# Side chains at the interface of a nanobody and a MoaD/ThiS family protein

The target is a bacterial MoaD/ThiS family protein: MPTVKFTYALKRHFPGIKDTPARGSTLADILREMDANYPGVKSYILDEQGNLRKHVNIFIDGTMINDRVRLSDPFSENSEIYIMQALSGG

The starting binder is a nanobody (VHH) of 122 residues: EVQLVESGGGLVQPGGSLTLSCAASGFISSDDHLAWYRQAPGKKRELVAGILEGGYPVYMDSVKGRFTISRDNAKNSVYLQMNSLRAEDTAVYYCARNSEDRSDFGEDMDSWGQGTLVTVSS

The predicted pose of the binder on its target:
């Protein structure tokens, strides 16, 4: 299973969220599984159309994804999926 | 207050190499987010490469395998090794830093350098 990782900024919004293996063959599946365990995390990462929000970046094995709309970038069973968000100003 | 100064830019032929340097005037923690951004004429500034907390390097897809970000704590410096340069890499390159409390790469980083110009032209 790929490992999903989070920056400190995102962990502040979801207390208790930890770096975790997740099941799925697509980023959408990965996010769906994570939302089941951390309700609301998917809507924090994706907008209502399912596009990656402007303040969120995803890196697969250290490479920023190219497809923010379809989330079609491939990964493997040993991949690290790093989810990063910028801090919102107060 | 951390001040950042970039150097190493210049004119280079396609396929060539350059090393950009960024010297920091203040302490940078091993958990600070450090990044190189670039801005081509008429475009928005974009992340090129970064070092996340714990020293984890990240890259935009178009530079992965060609560029390497690194840091030297003893010299209080951040580097961007650029190989196999292409015309589309032409831009002003900026060094940027957030403290670990502001740990993400965004458009509003805590500290920015003034920039160094890289021109890739035959």
């Amino acid at each position: 299973m790929p490992t999903v990782k989070f920056t400190y900024a995102l962990k502040r919004h979801f207390p208790g969220i930890k770096d975790t293996p997740a099941r799925g063959s697509t980023l959408a599946d990965i996010l769906r599984e994570m939302d089941a365990n951390y309700p609301g995390v998917k809507s924090y990462i994706l907008d209502e159309q399912g596009n990656l929000r402007k303040h969120v970046n995803i890196f697969i094995d250290g490479t920023m994804i190219n497809d923010r709309v379809r989330l079609s970038d491939p990964f493997s069973e040993n991949s690290e999926i790093y989810i990063m968000q910028a801090l919102s100003g107060g | 207050e951390v001040q950042l100064v970039e150097s190493g830019g210049g004119l280079v032929q396609p396929g060539g190499s350059l090393t950009l340097s960024c010297a920091a005037s203040g302490f940078i923690s091993s958990d600070d987010h450090l990044a190189w951004y670039r801005q081509a004429p008429g475009k928005k500034r974009e992340l090129v490469a970064g070092i996340l907390e714990g020293g984890y390097p990240v890259y935009m897809d178009s530079v992965k395998g060609r560029f390497t970000i690194s840091r030297d704590n003893a010299k209080n410096s951040v580097y961007l090794q650029m190989n196999s340069l292409r015309a589309e890499d032409t831009a002003v390159y900026y060094c940027a830093r957030n403290s670990e409390d502001r740990s993400d790469f965004g458009e509003d980083m805590d500290s920015w350098g003034q920039g160094t110009l890289v021109t890739v032209s035959s």

The site spans target strands bearing Phe59, Glu80, Tyr82 and Met84, the helical residues Tyr8 and Arg12, and loops that include Thr7, His55, Asp61 to Met64, Ala86 and Leu87. The binder meets it with its CDR2 and CDR3 loops and some framework residues. Numbering is sequential along each chain and follows no antibody scheme.

All structures and binding effects here are predicted by computation, and none has been measured. Each round makes substitutions in the template, meaning the best design so far.

## CDR2 and CDR3 around target Tyr82, Tyr8 and Met84

In round 1, the substitution set Tyr56His and Arg102Thr is predicted to underperform the template. In CDR2, Tyr56 rests against target Tyr82 and hydrogen-bonds to target Glu80 and the Gly62 backbone. Histidine packs against and bonds to Tyr82 but loses both original bonds, perhaps for lack of reach. CDR3 position 102 only grazes the target before and after, though its share of the loss is not isolated.

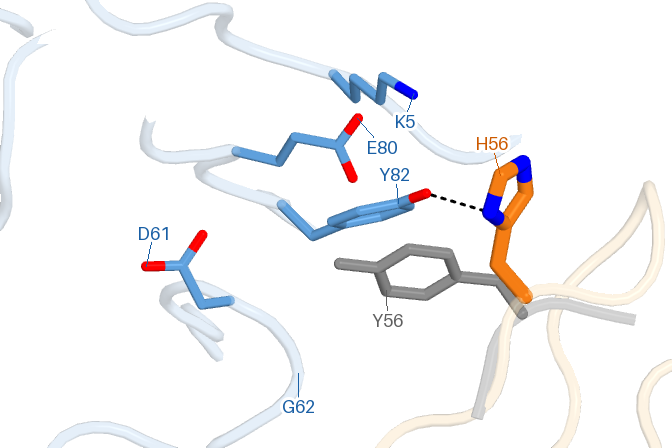
Tyr56His near target Gly62, Glu80 and Tyr82, with the old side chain gray, the new one orange and target residues blue. Dashes in these pictures mark polar contacts in a single prediction; the discussion ignores those that don't recur across predictions.

With Glu53Leu, in round 2, the binder is predicted to hold the target far less tightly. Glu53 of CDR2 lies against target Thr7 and Tyr8 and hydrogen-bonds to the Tyr8 backbone. Leucine's side chain cannot make that bond, which may be why no reliable complex emerges.

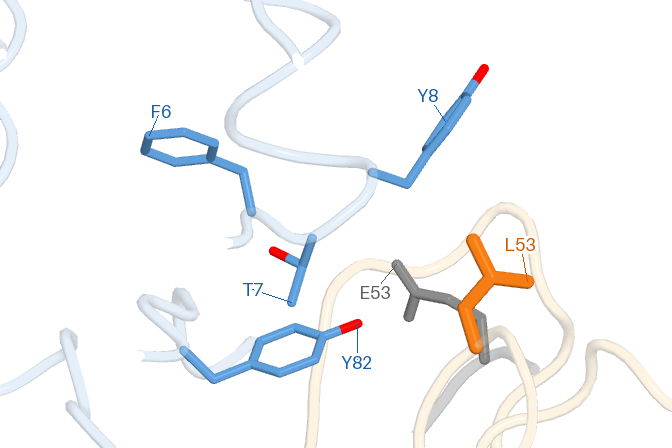
Glu53Leu beside target Thr7 and Tyr8.

Under Asp104Met, in round 3, predicted binding is about the same, and the template stays. Asp104 of CDR3 packs along target Met84 to Ala86 and bonds to target Thr7 and the Gln85 and Ala86 backbone. Methionine merely brushes Met84, while binder Leu52 gains packing there. That gain may compensate, or the aspartate's bonds may barely repay the cost of shedding its water.

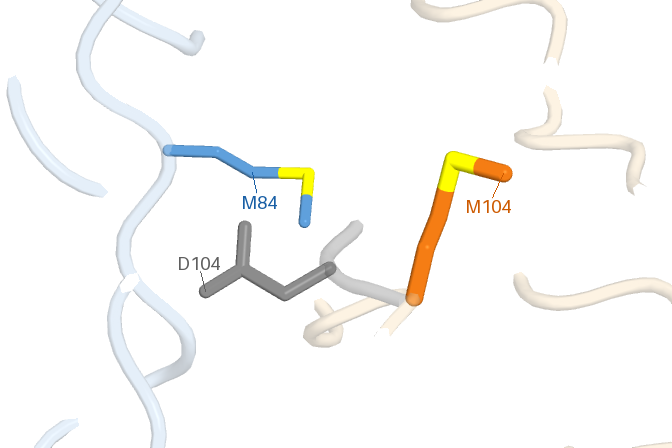
Asp104Met near target Met84, with the old binder laid onto the new pose.

As a variant of the template, round 4's Val58Ile with Ser103Trp is a far weaker predicted binder. Val58 of CDR2 sits against target Phe59 and Gly62, and Ser103 of CDR3 skims target Thr7 to Ala9. The variant cannot be placed with confidence. Both side chains grow, so crowding at either is plausible.

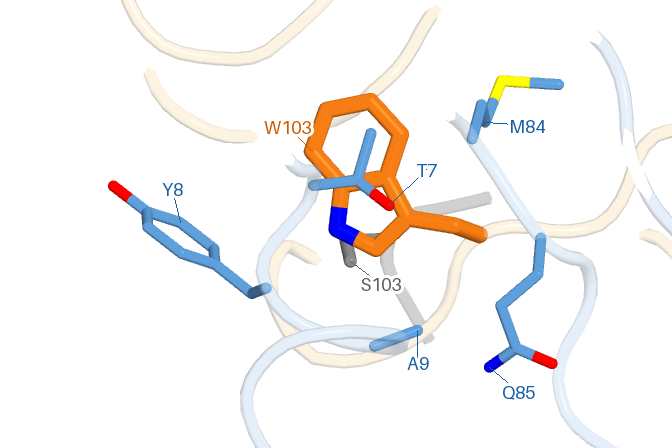
Ser103Trp near target Thr7, Tyr8 and Ala9, with the variant laid onto the earlier design's pose.

Against the target, the Glu53Asn form of round 5 is computed to perform far worse than the template. Its binding position becomes uncertain. Asparagine is polar but shorter than glutamate and uncharged, so polarity alone seems insufficient at the target's Tyr8 backbone.

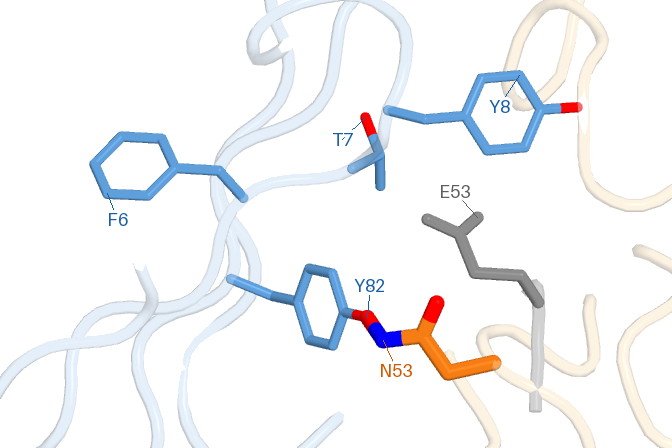
Glu53Asn beside target Thr7 and Tyr8.

In round 6, Glu53Met with Tyr59Thr is predicted to fall far below the template. Methionine offers length without glutamate's carboxylate. Tyr59 of CDR2 pairs its backbone with those of target Gly62 and Met64, which threonine could do in principle. No dependable structure results, and the two effects cannot be separated.

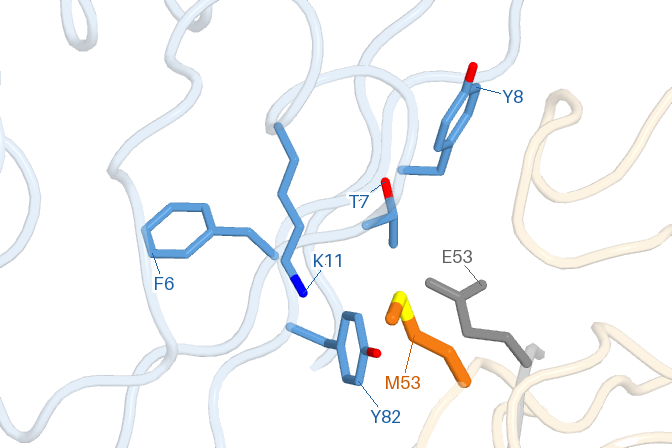
Glu53Met near target Thr7, Tyr8 and Lys11.

## CDR3 near target Arg12 and Ala86

With Asp101Trp and Asp104Thr, in round 7, the binder is predicted to bind more tightly. Trp101 keeps the backbone hydrogen bond to target Arg12 and adds packing against it, as aromatic rings often do with arginine. Thr104 gives up aspartate's bonds for one to the target's His55 backbone and stays against Ala86. Binder Leu52 also gains contact with target Met84. This round alone cannot divide the credit, and both substitutions enter the template.

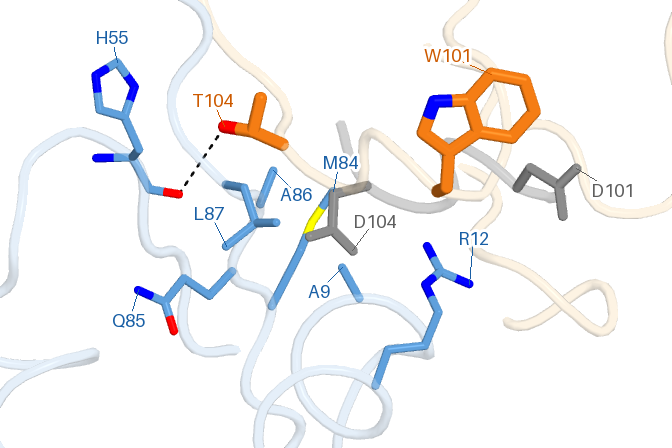
Asp101Trp and Asp104Thr with target Arg12, His55 and Ala86.

## The CDR2 face from target Tyr8 to Phe59

Under Glu53Ile and Val58Trp, in round 8, computed binding is much worse. The binder finds no convincing orientation. Losing the bond to target Tyr8 could explain this, as could forcing a large ring against target Phe59 and Gly62.

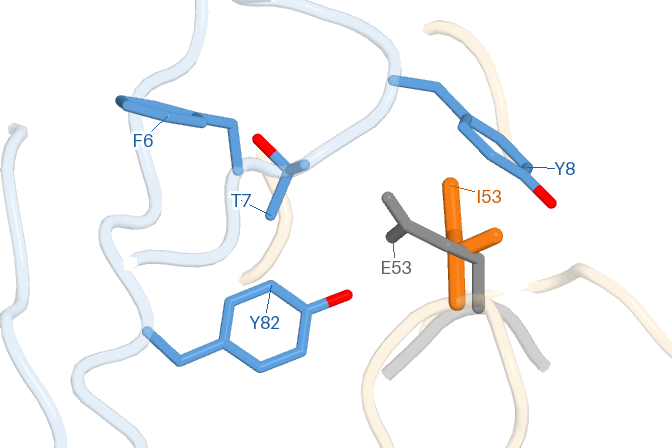
Glu53Ile near target Thr7 and Tyr8, with the variant laid onto the earlier design's pose.

Round 9's variant, Glu53Gly with Thr104Val, is expected to be a much weaker binder than the template. Glycine removes the side chain that meets target Thr7 and Tyr8. Valine keeps threonine's shape but has no hydroxyl to offer the target's His55 backbone. The complex is too uncertain to show which loss matters more.

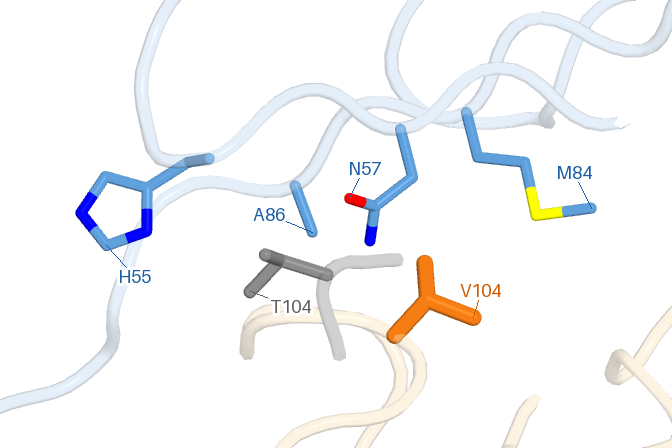
Thr104Val among target His55, Met84 and Ala86.

In round 10, the form with Glu53Tyr and Tyr56Thr performs far worse than the template in the prediction. A bulky ring replaces the carboxylate facing target Tyr8, and threonine is probably too short to reach target Glu80. No trustworthy pose is available to check either idea.

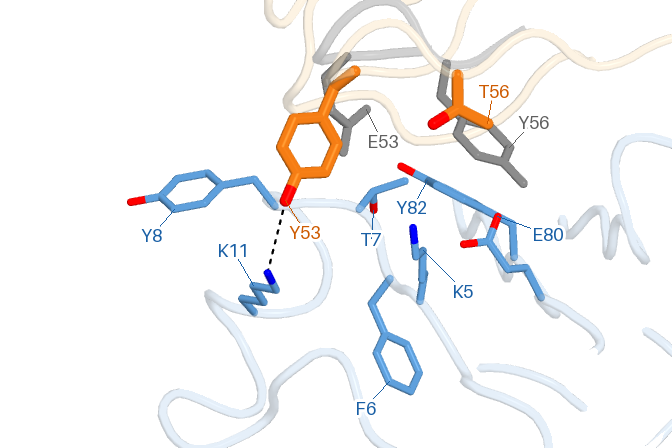
Glu53Tyr and Tyr56Thr with target Tyr8, Glu80 and Tyr82.

Round 11's substitution, Glu53Phe, is predicted to underperform the template by a wide margin. Placement is again unreliable. Even beside the target's aromatic Tyr8, a ring apparently cannot stand in for glutamate and its hydrogen bond.

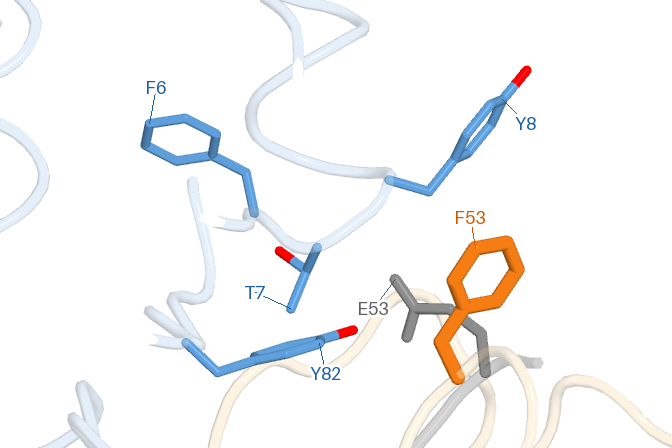
Glu53Phe beside target Thr7 and Tyr8.

With Val58Ile and Trp101Asp, in round 12, the modelled binder holds far less tightly. Isoleucine still contacts target Phe59 and Gly62. Asp101 loses tryptophan's hold on target Arg12 and just brushes Leu87, and binder Asp61 loses its bond to target Asn66. These contacts do not establish which substitution is responsible.

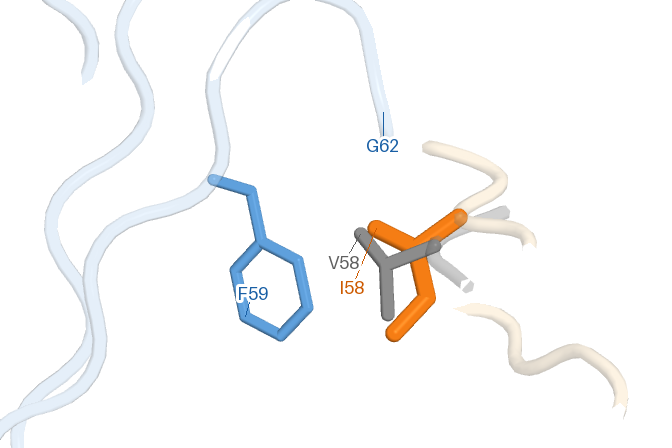
Val58Ile against target Phe59 and Gly62.

Under Pro57Ser and Val58Thr, in round 13, predicted binding is much worse. No well-defined complex forms in the model. Binder Pro57 hardly meets target Gly62, but its ring may brace CDR2, while threonine brings a hydroxyl to the packing at target Phe59. Either change could be costly.

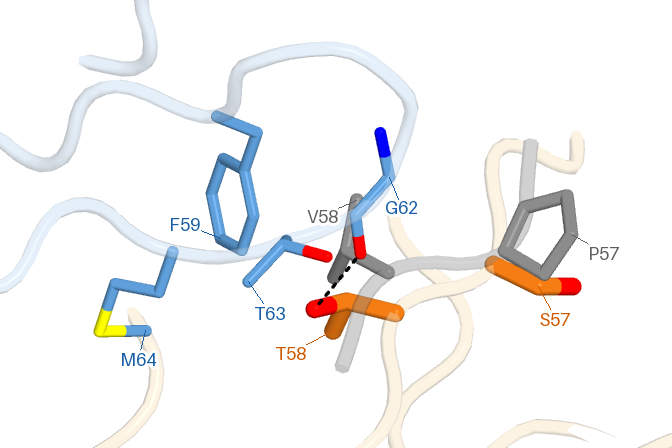
Pro57Ser and Val58Thr near target Phe59 and Gly62.

## CDR3 between target Arg12 and His55

As a variant of the template, Trp101Asp alone, in round 14, is a stronger predicted binder. Aspartate only skims target Ala9 and Arg12, but neighboring binder Glu100 gains a salt bridge to Arg12, which may be worth more than tryptophan's contacts. This becomes the template. It differs from the start only by Asp104Thr, so threonine is favorable without the tryptophan. The comparison also points to Val58Ile as the liability in round 12.

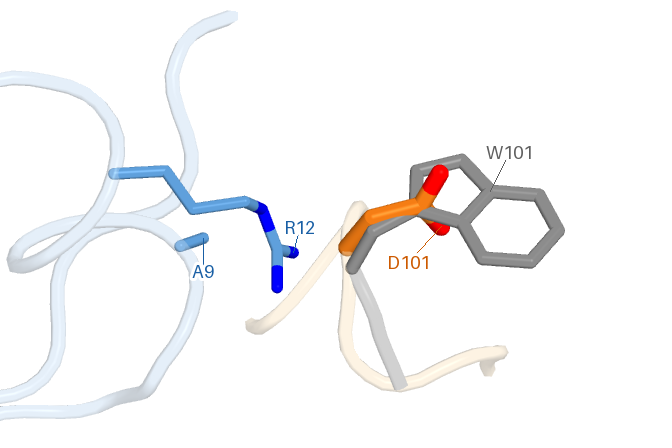
Trp101Asp near target Ala9 and Arg12.

Against the target, round 15's form with Arg102Leu and Thr104Trp is computed to do far worse than the template. Binder position 102 makes no lasting contact either way, tryptophan keeps the packing on target Ala86, and binder Asp101 even gains a salt bridge to target Arg12. The contacts do not explain the loss.

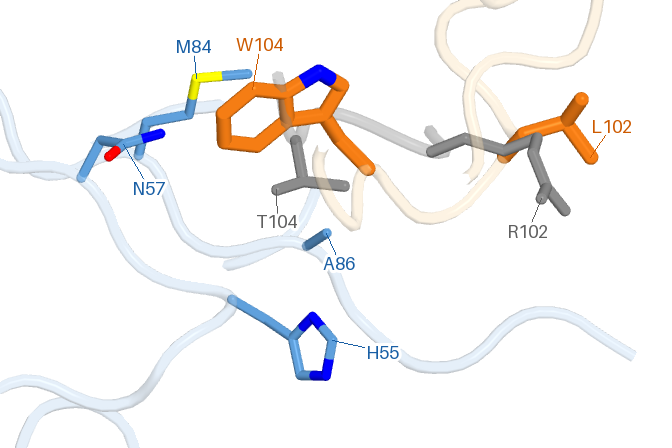
Arg102Leu and Thr104Trp with target His55, Met84 and Ala86.

## The target's Gly62 loop and its neighboring strands

In round 16, the set Val58Ser and Glu107Gln is predicted to trail the template badly. The variant has no credible docked position. Glu107 of CDR3 has no steady target contact to lose, so reduced packing against target Phe59 is a plausible cause, though the change in charge may also matter.

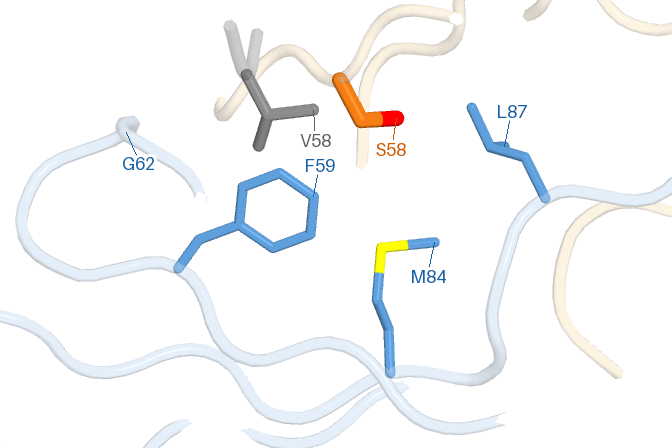
Val58Ser near target Phe59 and Gly62.

With Val58Thr and Tyr59Arg, in round 17, the binder is expected to bind more tightly. Threonine, branched and sized like valine, preserves the packing on target Phe59 and Gly62. Arg59 keeps the backbone pairing with target Gly62 and Met64, adds hydrogen bonds to the target backbone at Asp61 and Gly62, and lies against Gly62 and Thr63. Arginine's reach and multiple donors suit a loop's exposed carbonyls.

Nearby, binder Tyr56 gains packing on target Gly62 and binder Met60 on target Met64, while binder Lys64 loses its hydrogen bonds to that loop. Neither substitution is tested alone, and both enter the template. Threonine at 58 is evidently tolerated here, so round 13's result may reflect Pro57Ser or the different neighbor at 59.

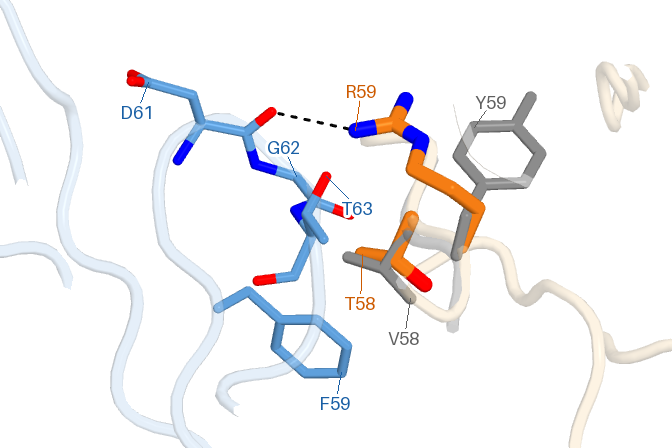
Val58Thr and Tyr59Arg with target Phe59, Asp61, Gly62 and Thr63.

Under His33Ile and Tyr56Val, in round 18, modelled binding is much worse. Position 33 of CDR1 contacts target Met84 with either side chain. Val56, however, loses tyrosine's packing on target Gly62 and Tyr82 and its bond to Glu80, making it the likelier cause.

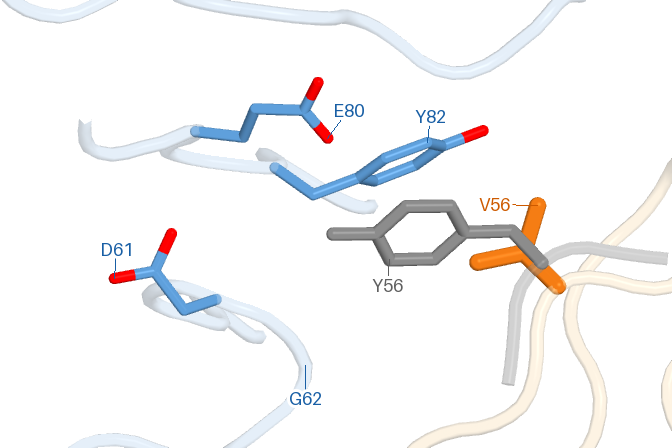
Tyr56Val near target Gly62, Glu80 and Tyr82.

## CDR3 along target Ala86 and Leu87

Round 19's variant, Asp101Val with Thr104Ser, is a weaker predicted binder than the template. In the template, Asp101 now pairs its backbone with that of target Leu87, and Thr104 rests on target His55 and Ala86. Both replacements make only glancing contacts, suggesting that CDR3 sits more loosely, and neither is kept.

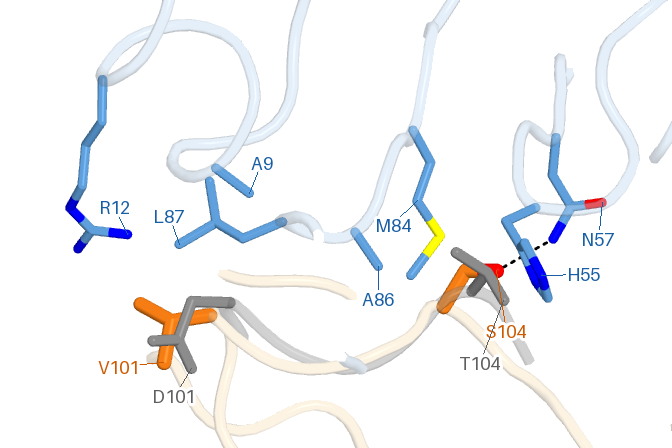
Asp101Val and Thr104Ser with target Arg12, His55, Ala86 and Leu87.

## The whole interface

The best design overall carries Val58Thr, Tyr59Arg and Asp104Thr. It is predicted to bind far better than the starting nanobody, and its interface is modelled with confidence.

Its sequence is: EVQLVESGGGLVQPGGSLTLSCAASGFISSDDHLAWYRQAPGKKRELVAGILEGGYPTRMDSVKGRFTISRDNAKNSVYLQMNSLRAEDTAVYYCARNSEDRSTFGEDMDSWGQGTLVTVSS

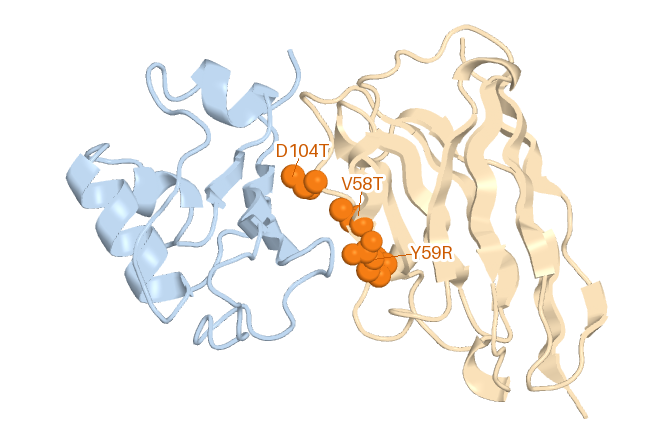
The final complex, with the target pale blue, the binder pale orange and the side chains that differ from the start as orange spheres.

In CDR2, the predictions favor glutamate at binder position 53, bonded to the target's Tyr8 backbone. Leucine, asparagine and phenylalanine each fare far worse on their own, as does every pair that replaces it. They also favor tyrosine at 56, long enough to span target Tyr82 and Glu80, although shorter residues are tried only in pairs. Position 58 appears to need the compact branched shape of valine or threonine against target Phe59. Threonine there does best together with arginine at 59, which bonds to the backbone of the target's Gly62 loop.

In CDR3, the predictions favor threonine at 104 against target His55 and Ala86, and aspartate at 101 beside the Glu100 that pairs with target Arg12. Binder Leu52 and Phe105 supply hydrophobic packing around target Met84, though neither is varied.

The changes to avoid, on these predictions, are replacing Glu53, shortening Tyr56, and enlarging or shrinking position 58. Tryptophan at 103 or 104 and the loss of Pro57 also deserve caution, though that evidence comes only from paired substitutions.